# Tuning a nanobody against arsenate reductase

Our target is an arsenate reductase from Alphaproteobacteria, an enzyme that converts arsenate to arsenite. The site spans helices and neighbouring loops, and it offers both hydrophobic and polar side chains.

The target sequence: MINIYGLKNCDSCRKAIKWLNDNNHSYEFFDFKKNSITKDKIKEWLKVHGIDKILNKKSTTWRQLDQNLRDNYESDALTILENFPTLIKRPFWEINSKTLKTLEPGFLDEQKKYLEELKK

The starting nanobody (VHH): EVQLVESGGGVVQPGGSLRLSCAASGSIEEANILAWYRQAPGKQRELVALIFKFGKIISADSVKGRFTISRVNAKDTVYLQMNSLRPEDTALYYCYMVKLVDEDIPHYWGQGTLVTVSS

A model of the two together, with the target as the first chain:
């Protein structure tokens, strides 16, 4: 069971959803704007991937974030991501409600290859 | 657009207490950050205390144990309880709000309320 987290208006998320449908994958989409991601979930994600793999420093949200929070993002990672989920790289993936070190956020060839291997 | 209006400033002797209030013209329930900043004459503005939407508080080391930020969403109001005031706490105190709107974080500032701590 594939869980995909992101935003409905994100190009990468739309492409991922279309690809999942075209390849007959079963999935559930979680919109960051409509769903609070639990503190425990964010802790798990940080433990598996680390902040540098999860944090989208190219986002508008990051550029506008208070300097004191940007300066301390490593120590305050959990609180920052909980309050500003648009900082999370998307799409963000879980398999059977768990994120996997081998399935990093994003939708590039690497994610497609991994998801195709799951069918086998 | 949200407007923030501070009140409760004044003149107080060292060791005294003051309670600052910040009334918002709109709902603060969805504010991701509410905070108090202060600026003394000739100095840069600095964070005093900040409260996140989910309740975590960050305070400057210089005010820890003396100042307490709180929010009452039902009143659209944020407070700063200031105890054991010192002359170095003399400053213009600003209410501050950040609200995540789509991917933007618009910043809202009040005009400030003056706190003077002197004999």
């Amino acid at each position: 069971m594939i869980n995909i987290y992101g935003l409905k208006n994100c190009d990468s998320c739309r492409k991922a959803i279309k690809w999942l449908n075209d390849n007959n994958h079963s999935y559930e989409f979680f919109d960051f704007k409509k769903n609070s991601i639990t503190k425990d979930k964010i802790k798990e994600w940080l433990k598996v991937h680390g902040i540098d793999k999860i944090l989208n420093k190219k986002s508008t949200t990051w550029r506008q974030l208070d300097q004191n929070l940007r300066d301390n993002y490593e120590s305050d990672a959990l609180t920052i991501l909980e309050n500003f989920p648009t900082l999370i790289k998307r799409p963000f993936w879980e398999i059977n409600s768990k994120t996997l070190k081998t399935l990093e956020p994003g939708f590039l060839d690497e994610q497609k290859k991994y998801l195709e291997e799951l069918k086998k | 657009e949200v407007q923030l209006v501070e009140s409760g400033g004044g003149v107080v002797q060292p060791g005294g207490s003051l309670r600052l209030s910040c009334a918002a013209s709109g709902s603060i329930e969805e504010a991701n950050i509410l905070a108090w900043y202060r600026q003394a004459p000739g100095k840069q503005r600095e964070l005093v205390a900040l409260i996140f939407k989910f309740g975590k508080i960050i305070s400057a080391d210089s005010v820890k144990g003396r100042f307490t930020i709180s929010r009452v969403n039902a009143k659209d109001t944020v407070y700063l309880q200031m105890n054991s005031l010192r002359p170095e706490d003399t400053a213009l105190y600003y209410c501050y709000m950040v609200k995540l709107v789509d991917e933007d974080i618009p910043h809202y500032w009040g005009q400030g309320t003056l706190v003077t701590v002197s004999s």

Every structure and effect here comes from computational prediction, with nothing measured. Numbering runs sequentially along each chain rather than by an antibody scheme. All mutations are in the binder, and each candidate is built from and compared with the incumbent, the best design so far.

## 1. F52W and I105M

F52 in CDR2 rests against target L69, T79 and N83, while I105 in CDR3 nestles among target T61, Q64, L65 and F84. Can we order F52W with I105M without worrying about losing binding?

No, predicted binding drops, and the starting design stays. Both replacements keep their partners, and W52 also reaches target F84, but binder K53 loses its backbone hydrogen bond to target N83. The new shapes may nudge CDR2 out of place.

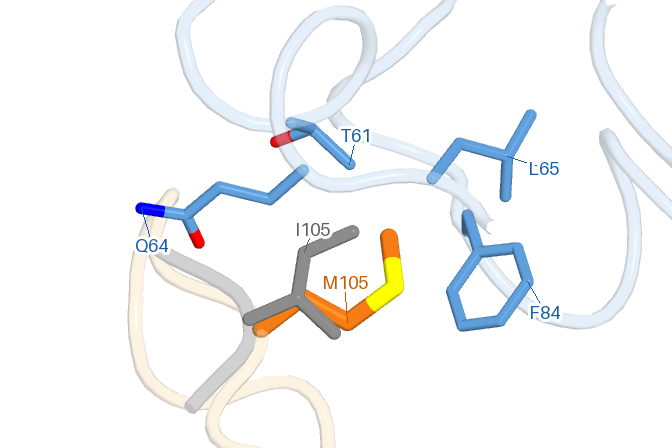
I105M is shown with the old side chain gray, the new one orange, and target T61, Q64, L65 and F84 blue. Here and below, any dashes link polar atoms that lie close in one sampled model; a bond that most other predictions lack is treated as absent in the text.

## 2. D102N

D102 in CDR3 forms a salt bridge with target K33. What does D102N do to the interaction?

Nothing notable: the modelled interaction holds, and the incumbent stays. Asparagine hydrogen-bonds to the same lysine, which suggests the charge is dispensable.

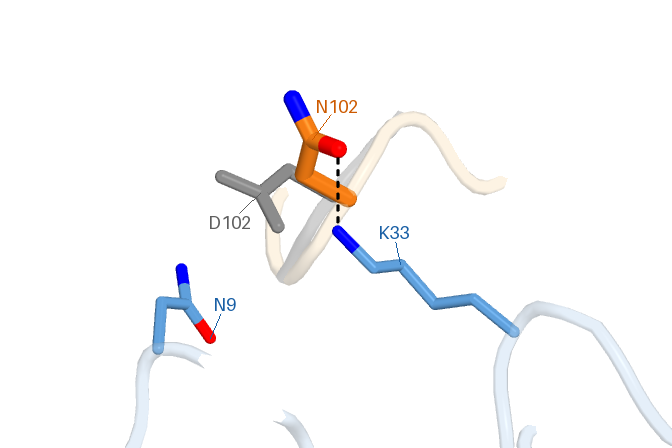
D102N appears beside target N9 and K33.

## 3. I58L, Y96A, L100M and D104P

I58 in CDR2 grazes target D76. In CDR3, Y96 and D104 hydrogen-bond to target D66 and Q64 respectively, and L100 leans on target F84. What do I58L, Y96A, L100M and D104P do to affinity?

They lower predicted affinity sharply and are dropped. The binder shifts: L58 meets target N68, A96 loses contact, M100 only brushes target F84, and P104 lies against target T61, Q64, L65 and F84. Proline may reshape the loop, though any of these mutations could contribute.

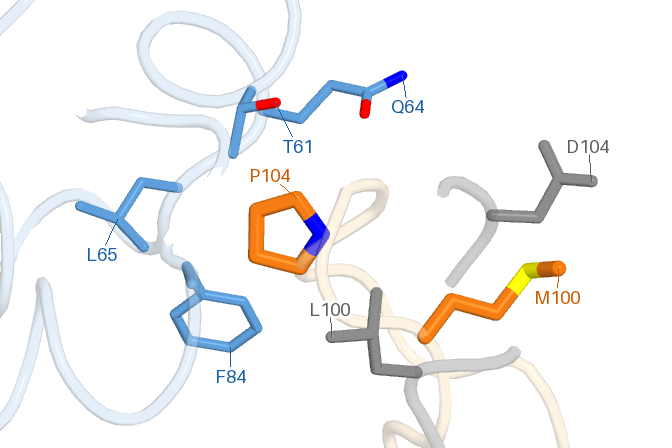
D104P and L100M appear with target T61, Q64, L65 and F84, the old binder laid onto the new pose.

## 4. I105N

Recall that I105 sits against target T61, Q64, L65 and F84; its backbone also hydrogen-bonds to that glutamine. Is I105N safe to order?

No, binding is expected to fall steeply, so isoleucine stays. The binder can no longer be placed reliably. A polar amide probably pays to shed its water beside leucine and phenylalanine, and gets little back.

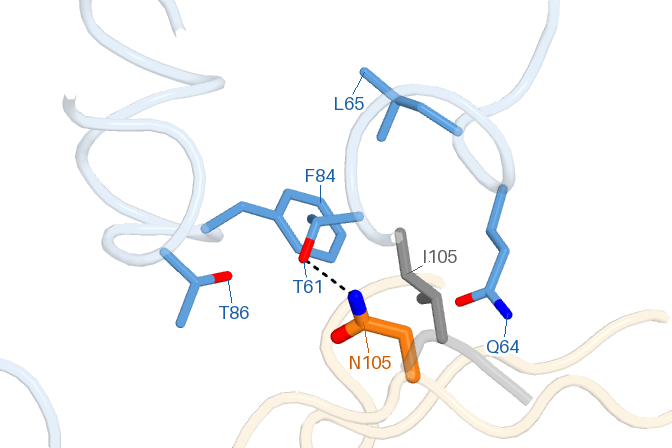
I105N is drawn among target T61, Q64, L65, F84 and T86.

## 5. I105E

Take the same isoleucine, beside target L65 and F84. Can you say what I105E does to the interaction?

It greatly loosens the predicted interaction and is rejected. Again no dependable arrangement emerges. The likely reason is that burying a charge against hydrophobic side chains is costly.

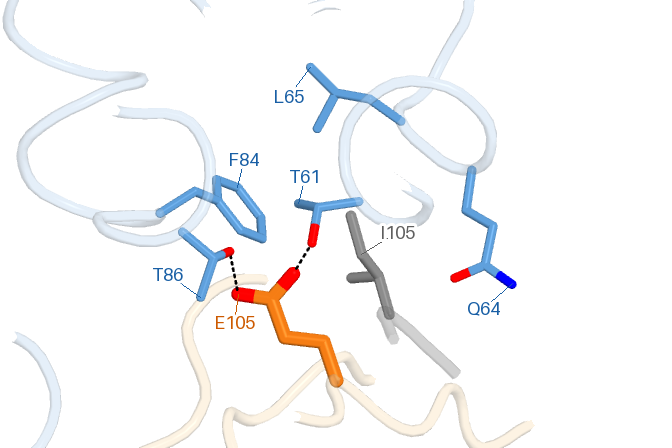
I105E is drawn among target T61, Q64, L65, F84 and T86.

## 6. N32Q and K56D

N32 in CDR1 hydrogen-bonds to the backbone of target N83 and touches target F84. K56 in CDR2 lies against target T79. What happens to affinity with N32Q and K56D?

Predicted affinity rises, and this candidate becomes the incumbent. Q32 keeps the old contacts. D56 gains a salt bridge with target K39 and a hydrogen bond to target T79, despite the like charge of target E82 nearby. The charge reversal is a plausible cause, but neither mutation is tested alone.

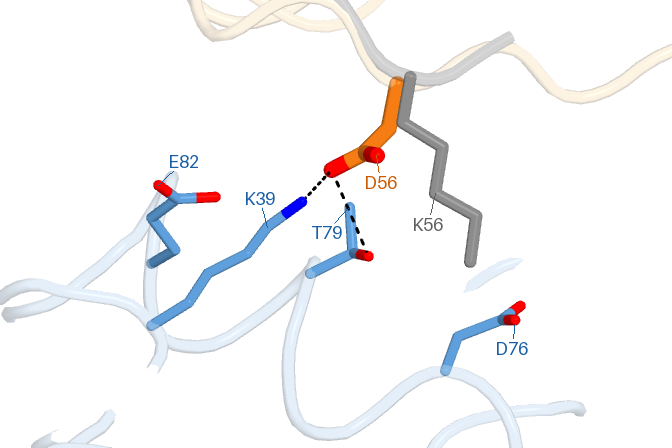
K56D appears with target K39, D76, T79 and E82.

## 7. F54I and Y96S

F54 in CDR2 rests on target E82 and N83, and Y96 both touches and hydrogen-bonds to target D66. Can we order F54I with Y96S and keep our binding?

No, computed binding drops, so we keep the incumbent. I54 retains its neighbours, but S96 makes no lasting contact. Binder Y37 picks up a hydrogen bond to target D66, perhaps an incomplete substitute for the lost tyrosine.

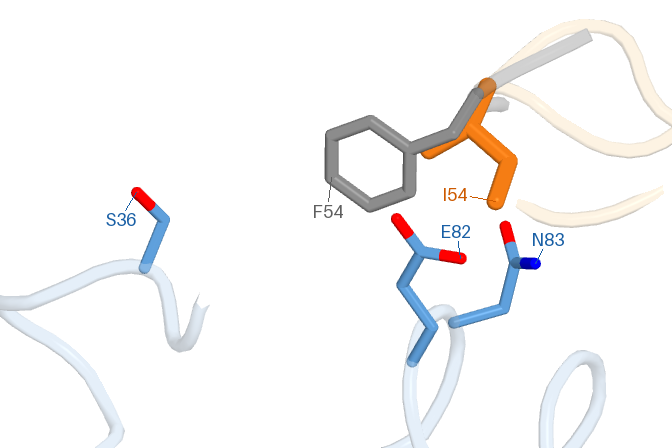
F54I appears beside target S36, E82 and N83.

## 8. H107A

H107 in CDR3 hydrogen-bonds to the backbone of target Q64. What does H107A do to the interaction?

Very little in the prediction, and the incumbent remains. Alanine has no stable contact with the target, so the histidine's bond seems to be worth little.

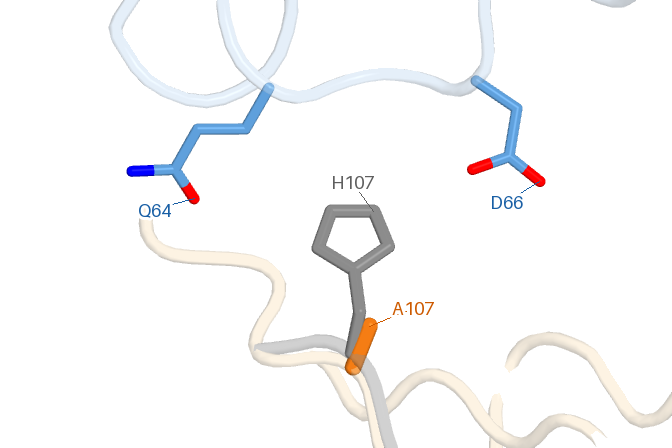
H107A is shown near target Q64 and D66.

## 9. I33R and D104E

I33 in CDR1 presses against target F84, and D104 hydrogen-bonds to target Q64. Who can tell me what I33R and D104E do to affinity?

They lower modelled affinity drastically, and neither is kept. With no trustworthy placement, we have no new contacts to read. A long, charged arginine may suit the phenylalanine poorly, although the glutamate could share the blame.

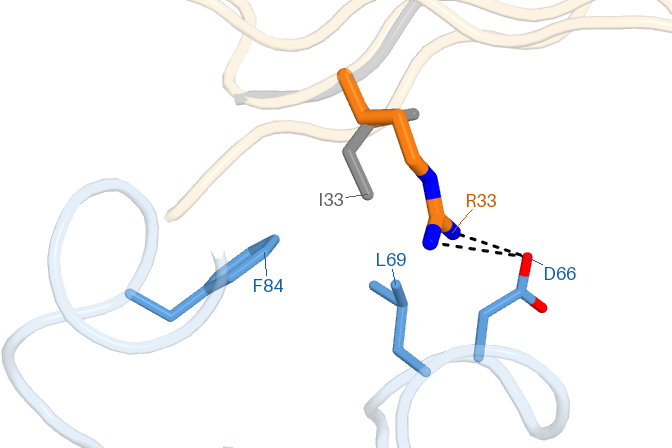
I33R is shown with target D66, L69 and F84.

## 10. Y96Q, E103V, D104Y and I105F

E103 in CDR3 forms a salt bridge with target R90, touches target L7 and T86, and hydrogen-bonds through its backbone to target T61. Y96 bonds to target D66, D104 to target Q64, and I105 contacts target Q64, L65 and F84. Could we safely order Y96Q, E103V, D104Y and I105F together?

No, predicted binding falls heavily, and the incumbent stands. The complex is too uncertain to interpret. Valine cannot form the salt bridge and phenylalanine may crowd its neighbours, but we cannot separate the causes.

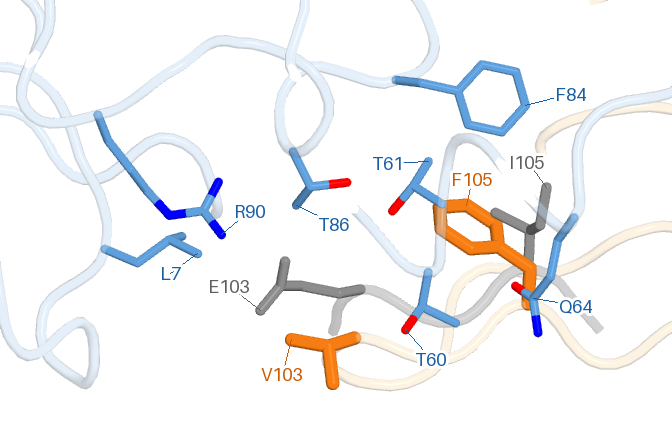
I105F and E103V appear with target L7, T61, Q64, F84, T86 and R90.

## 11. H107K

Return to H107 and its hydrogen bond to the backbone of target Q64. What does H107K do to the interaction?

It tightens the predicted interaction, giving a new incumbent. Lysine keeps that bond and adds a salt bridge with target D66. Since alanine here makes little difference, the gain probably comes from the new charge pair.

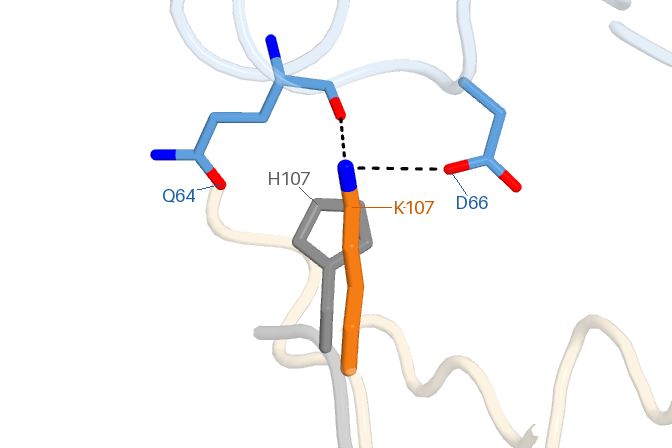
H107K is shown near target Q64 and D66.

## 12. D104N

D104 still hydrogen-bonds to target Q64. Where does D104N take affinity?

It leaves computed affinity about unchanged and is not adopted here. Asparagine keeps the bond and also lies against the glutamine, a neutral partner that apparently needs no charge opposite it.

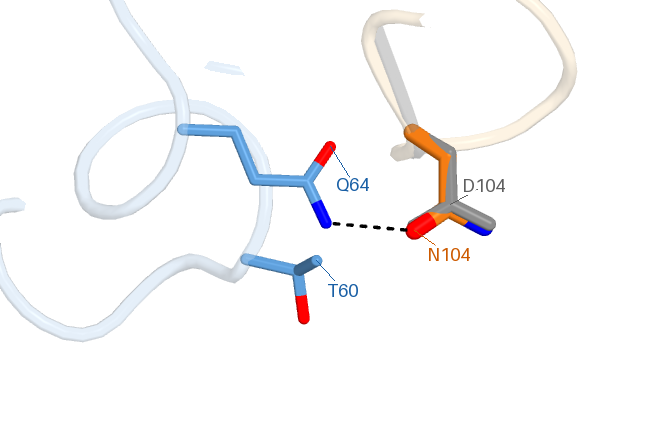
D104N appears beside target T60 and Q64.

## 13. K53R, I58K, D102S and D104A

In CDR2, the backbone of K53 bonds to target N83, and I58 skims target L69 and D76. D102 pairs with target K33, and D104 with target Q64. Can we order K53R, I58K, D102S and D104A without losing binding?

Yes, binding is expected to hold steady, though the incumbent stays. R53 keeps the backbone bond and K58 forms a salt bridge with target D76, while S102 and A104 make only glancing contacts. Gains and losses may cancel, or all may be small.

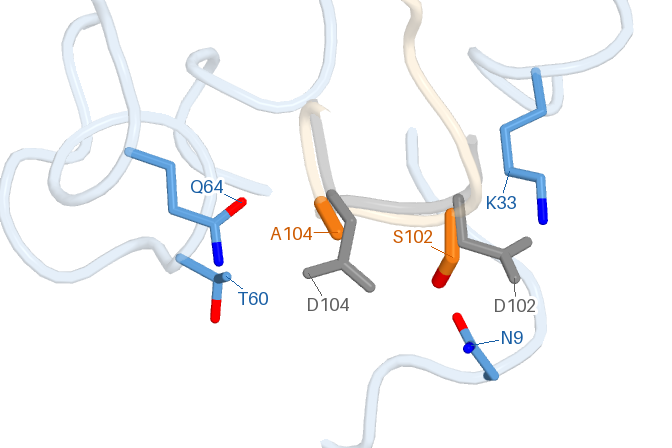
D102S and D104A appear with target N9, K33, T60 and Q64.

## 14. F54Y

The ring of F54 lies against target E82 and N83. What would you say F54Y does to the interaction?

The modelled interaction simply holds, and phenylalanine stays. Tyrosine meets the same residues, and its hydroxyl appears to add nothing.

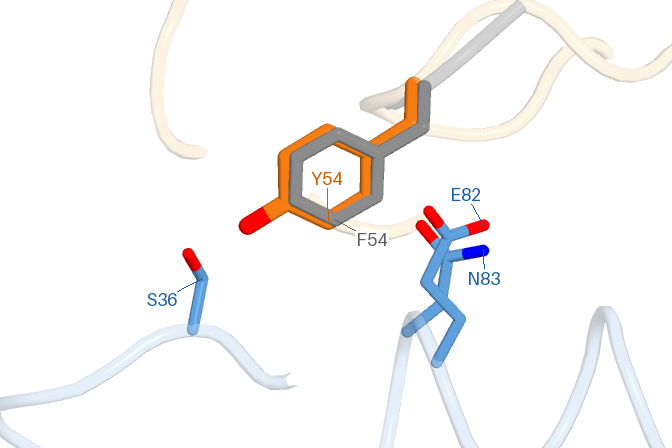
F54Y is drawn beside target S36, E82 and N83.

## 15. E30S, I58K, D104N and I105L

E30 in CDR1 has no regular partner, and I58 only grazes target L69 and D76. D104 bonds to target Q64, and I105 touches target Q64, L65 and F84. What do E30S, I58K, D104N and I105L do to affinity?

They raise predicted affinity, and all pass into the new incumbent. S30 remains out of contact, K58 pairs with target D76, and N104 bonds to and rests on target Q64. L105 keeps the isoleucine's partners and also reaches target T61. Elsewhere, binder F54 gains a backbone hydrogen bond to target N83, while binder V98 and L100 leave target F84.

The salt bridge and the leucine's fit may both help. Still, D104N alone and I58K in other company bring no predicted gain, so no single mutation earns the credit.

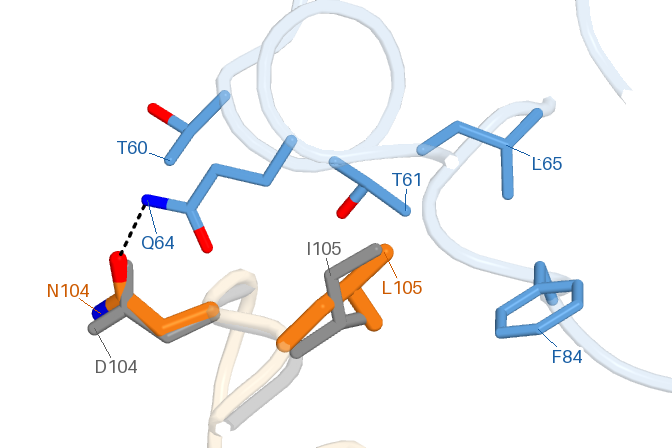
I105L and D104N appear with target T60, T61, Q64, L65 and F84.

## 16. L50H

L50 in CDR2 makes no consistent contact with the target. Can we order L50H without concern?

Yes, predicted binding holds, but the incumbent keeps its place. Histidine merely brushes target N68 and L69, probably too lightly to matter.

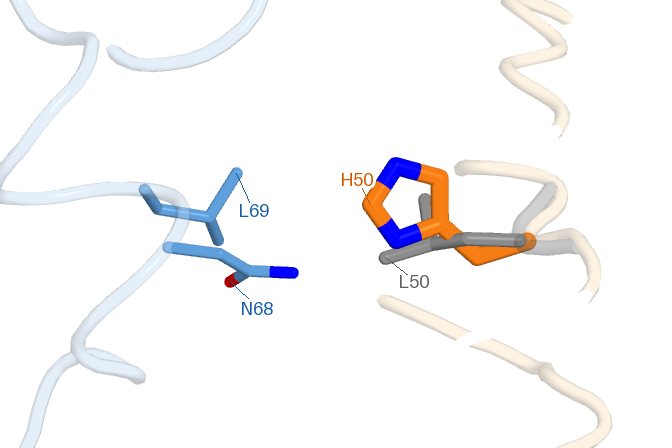
L50H is shown near target N68 and L69.

## 17. F52T and Y96E

F52 spans target L69, T79 and N83, and Y96 hydrogen-bonds to target D66. How does the interaction respond to F52T with Y96E?

It loosens in the prediction, and both are discarded. T52 reaches only target N83, binder D56 loses its hold on target T79, and E96 puts a negative charge near target D66. Lost packing and repulsion could each contribute.

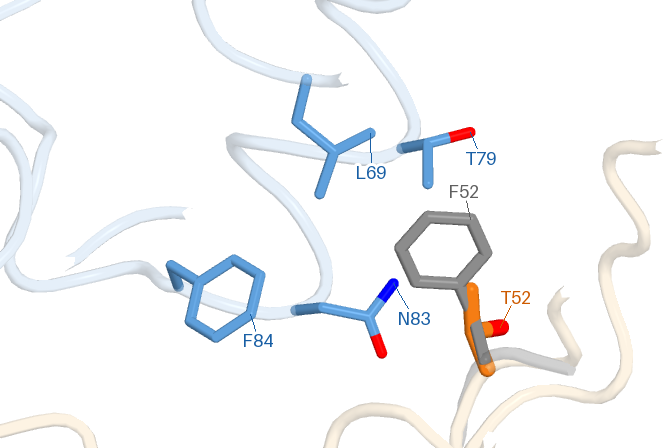
F52T appears with target L69, T79, N83 and F84.

## 18. F54K, K58L, N104Y and L105F

F54 rests on target E82 and N83, K58 pairs with target D76, N104 bonds to target Q64, and L105 sits among target T61, Q64, L65 and F84. What do F54K, K58L, N104Y and L105F do to affinity?

They lower expected affinity greatly, so the incumbent stays. K54 gains a hydrogen bond to the backbone of target E82, but L58 gives up the salt bridge, Y104 hardly reaches target Q64, and F105 loses target L65. Binder Q32, K53 and D56 lose hydrogen bonds too. The bulky rings may unseat the binder, though their effect is not isolated.

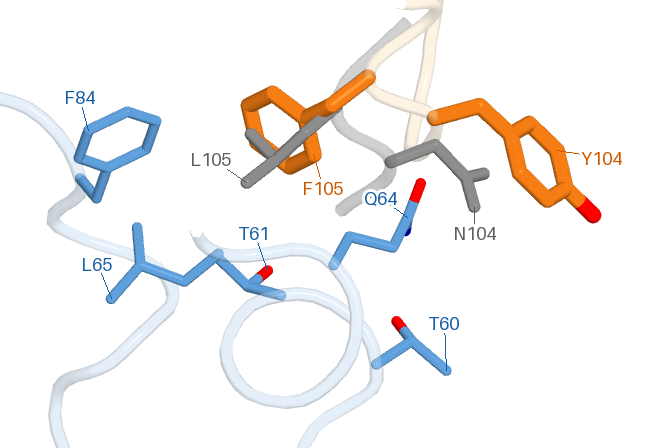
L105F and N104Y appear with target T60, T61, Q64, L65 and F84.

## 19. L34A, F54Y, K99F and D102G

L34 in CDR1 and K99 in CDR3 have no lasting target contacts. F54 meets target E82 and N83, and D102 pairs with target K33. Are L34A, F54Y, K99F and D102G safe to order?

Yes, computed binding stays about level, and the incumbent remains. A34 and F99 stay out of contact, Y54 keeps its packing without the backbone bond, and G102 only skims target K33 and T86. Again, that salt bridge looks optional.

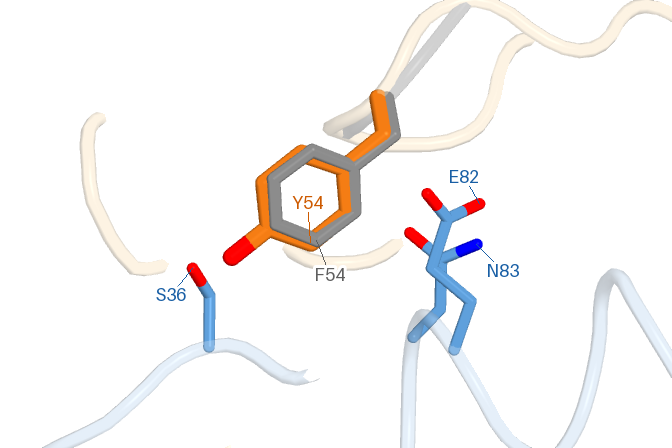
F54Y is shown with target S36, E82 and N83.

## What does this target want?

The best design is candidate 15, carrying E30S, N32Q, K56D, I58K, D104N, I105L and H107K. It is predicted to bind far better than the start, with a confidently modelled interface.

Its sequence: EVQLVESGGGVVQPGGSLRLSCAASGSIESAQILAWYRQAPGKQRELVALIFKFGDIKSADSVKGRFTISRVNAKDTVYLQMNSLRPEDTALYYCYMVKLVDENLPKYWGQGTLVTVSS

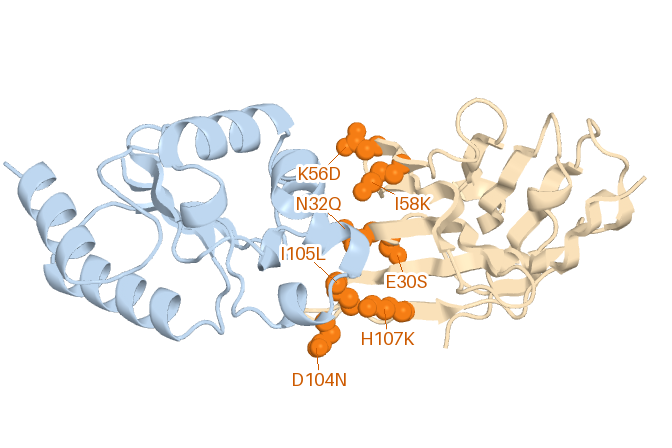
The whole final complex shows the target pale blue and the binder pale orange, with side chains that differ from the start as orange spheres.

The predictions favor a branched hydrophobic residue, leucine or isoleucine, at binder position 105, against target L65 and F84. They also favor retaining binder I33, F52, Y96 and E103, although these change only alongside other mutations.

Around that core, they favor complementary charges: binder K107 for target D66, binder D56 for target K39, and binder K58 for target D76. Only the first is tested alone. Binder position 54 accepts phenylalanine or tyrosine, position 104 accepts aspartate or asparagine, and positions 50 and 102 appear forgiving.

Above all, the predictions argue against asparagine or glutamate at binder position 105. On the weaker evidence of combined mutations, they also favor avoiding arginine at 33, an acid at 96, proline or tyrosine at 104, and an aromatic ring at 105.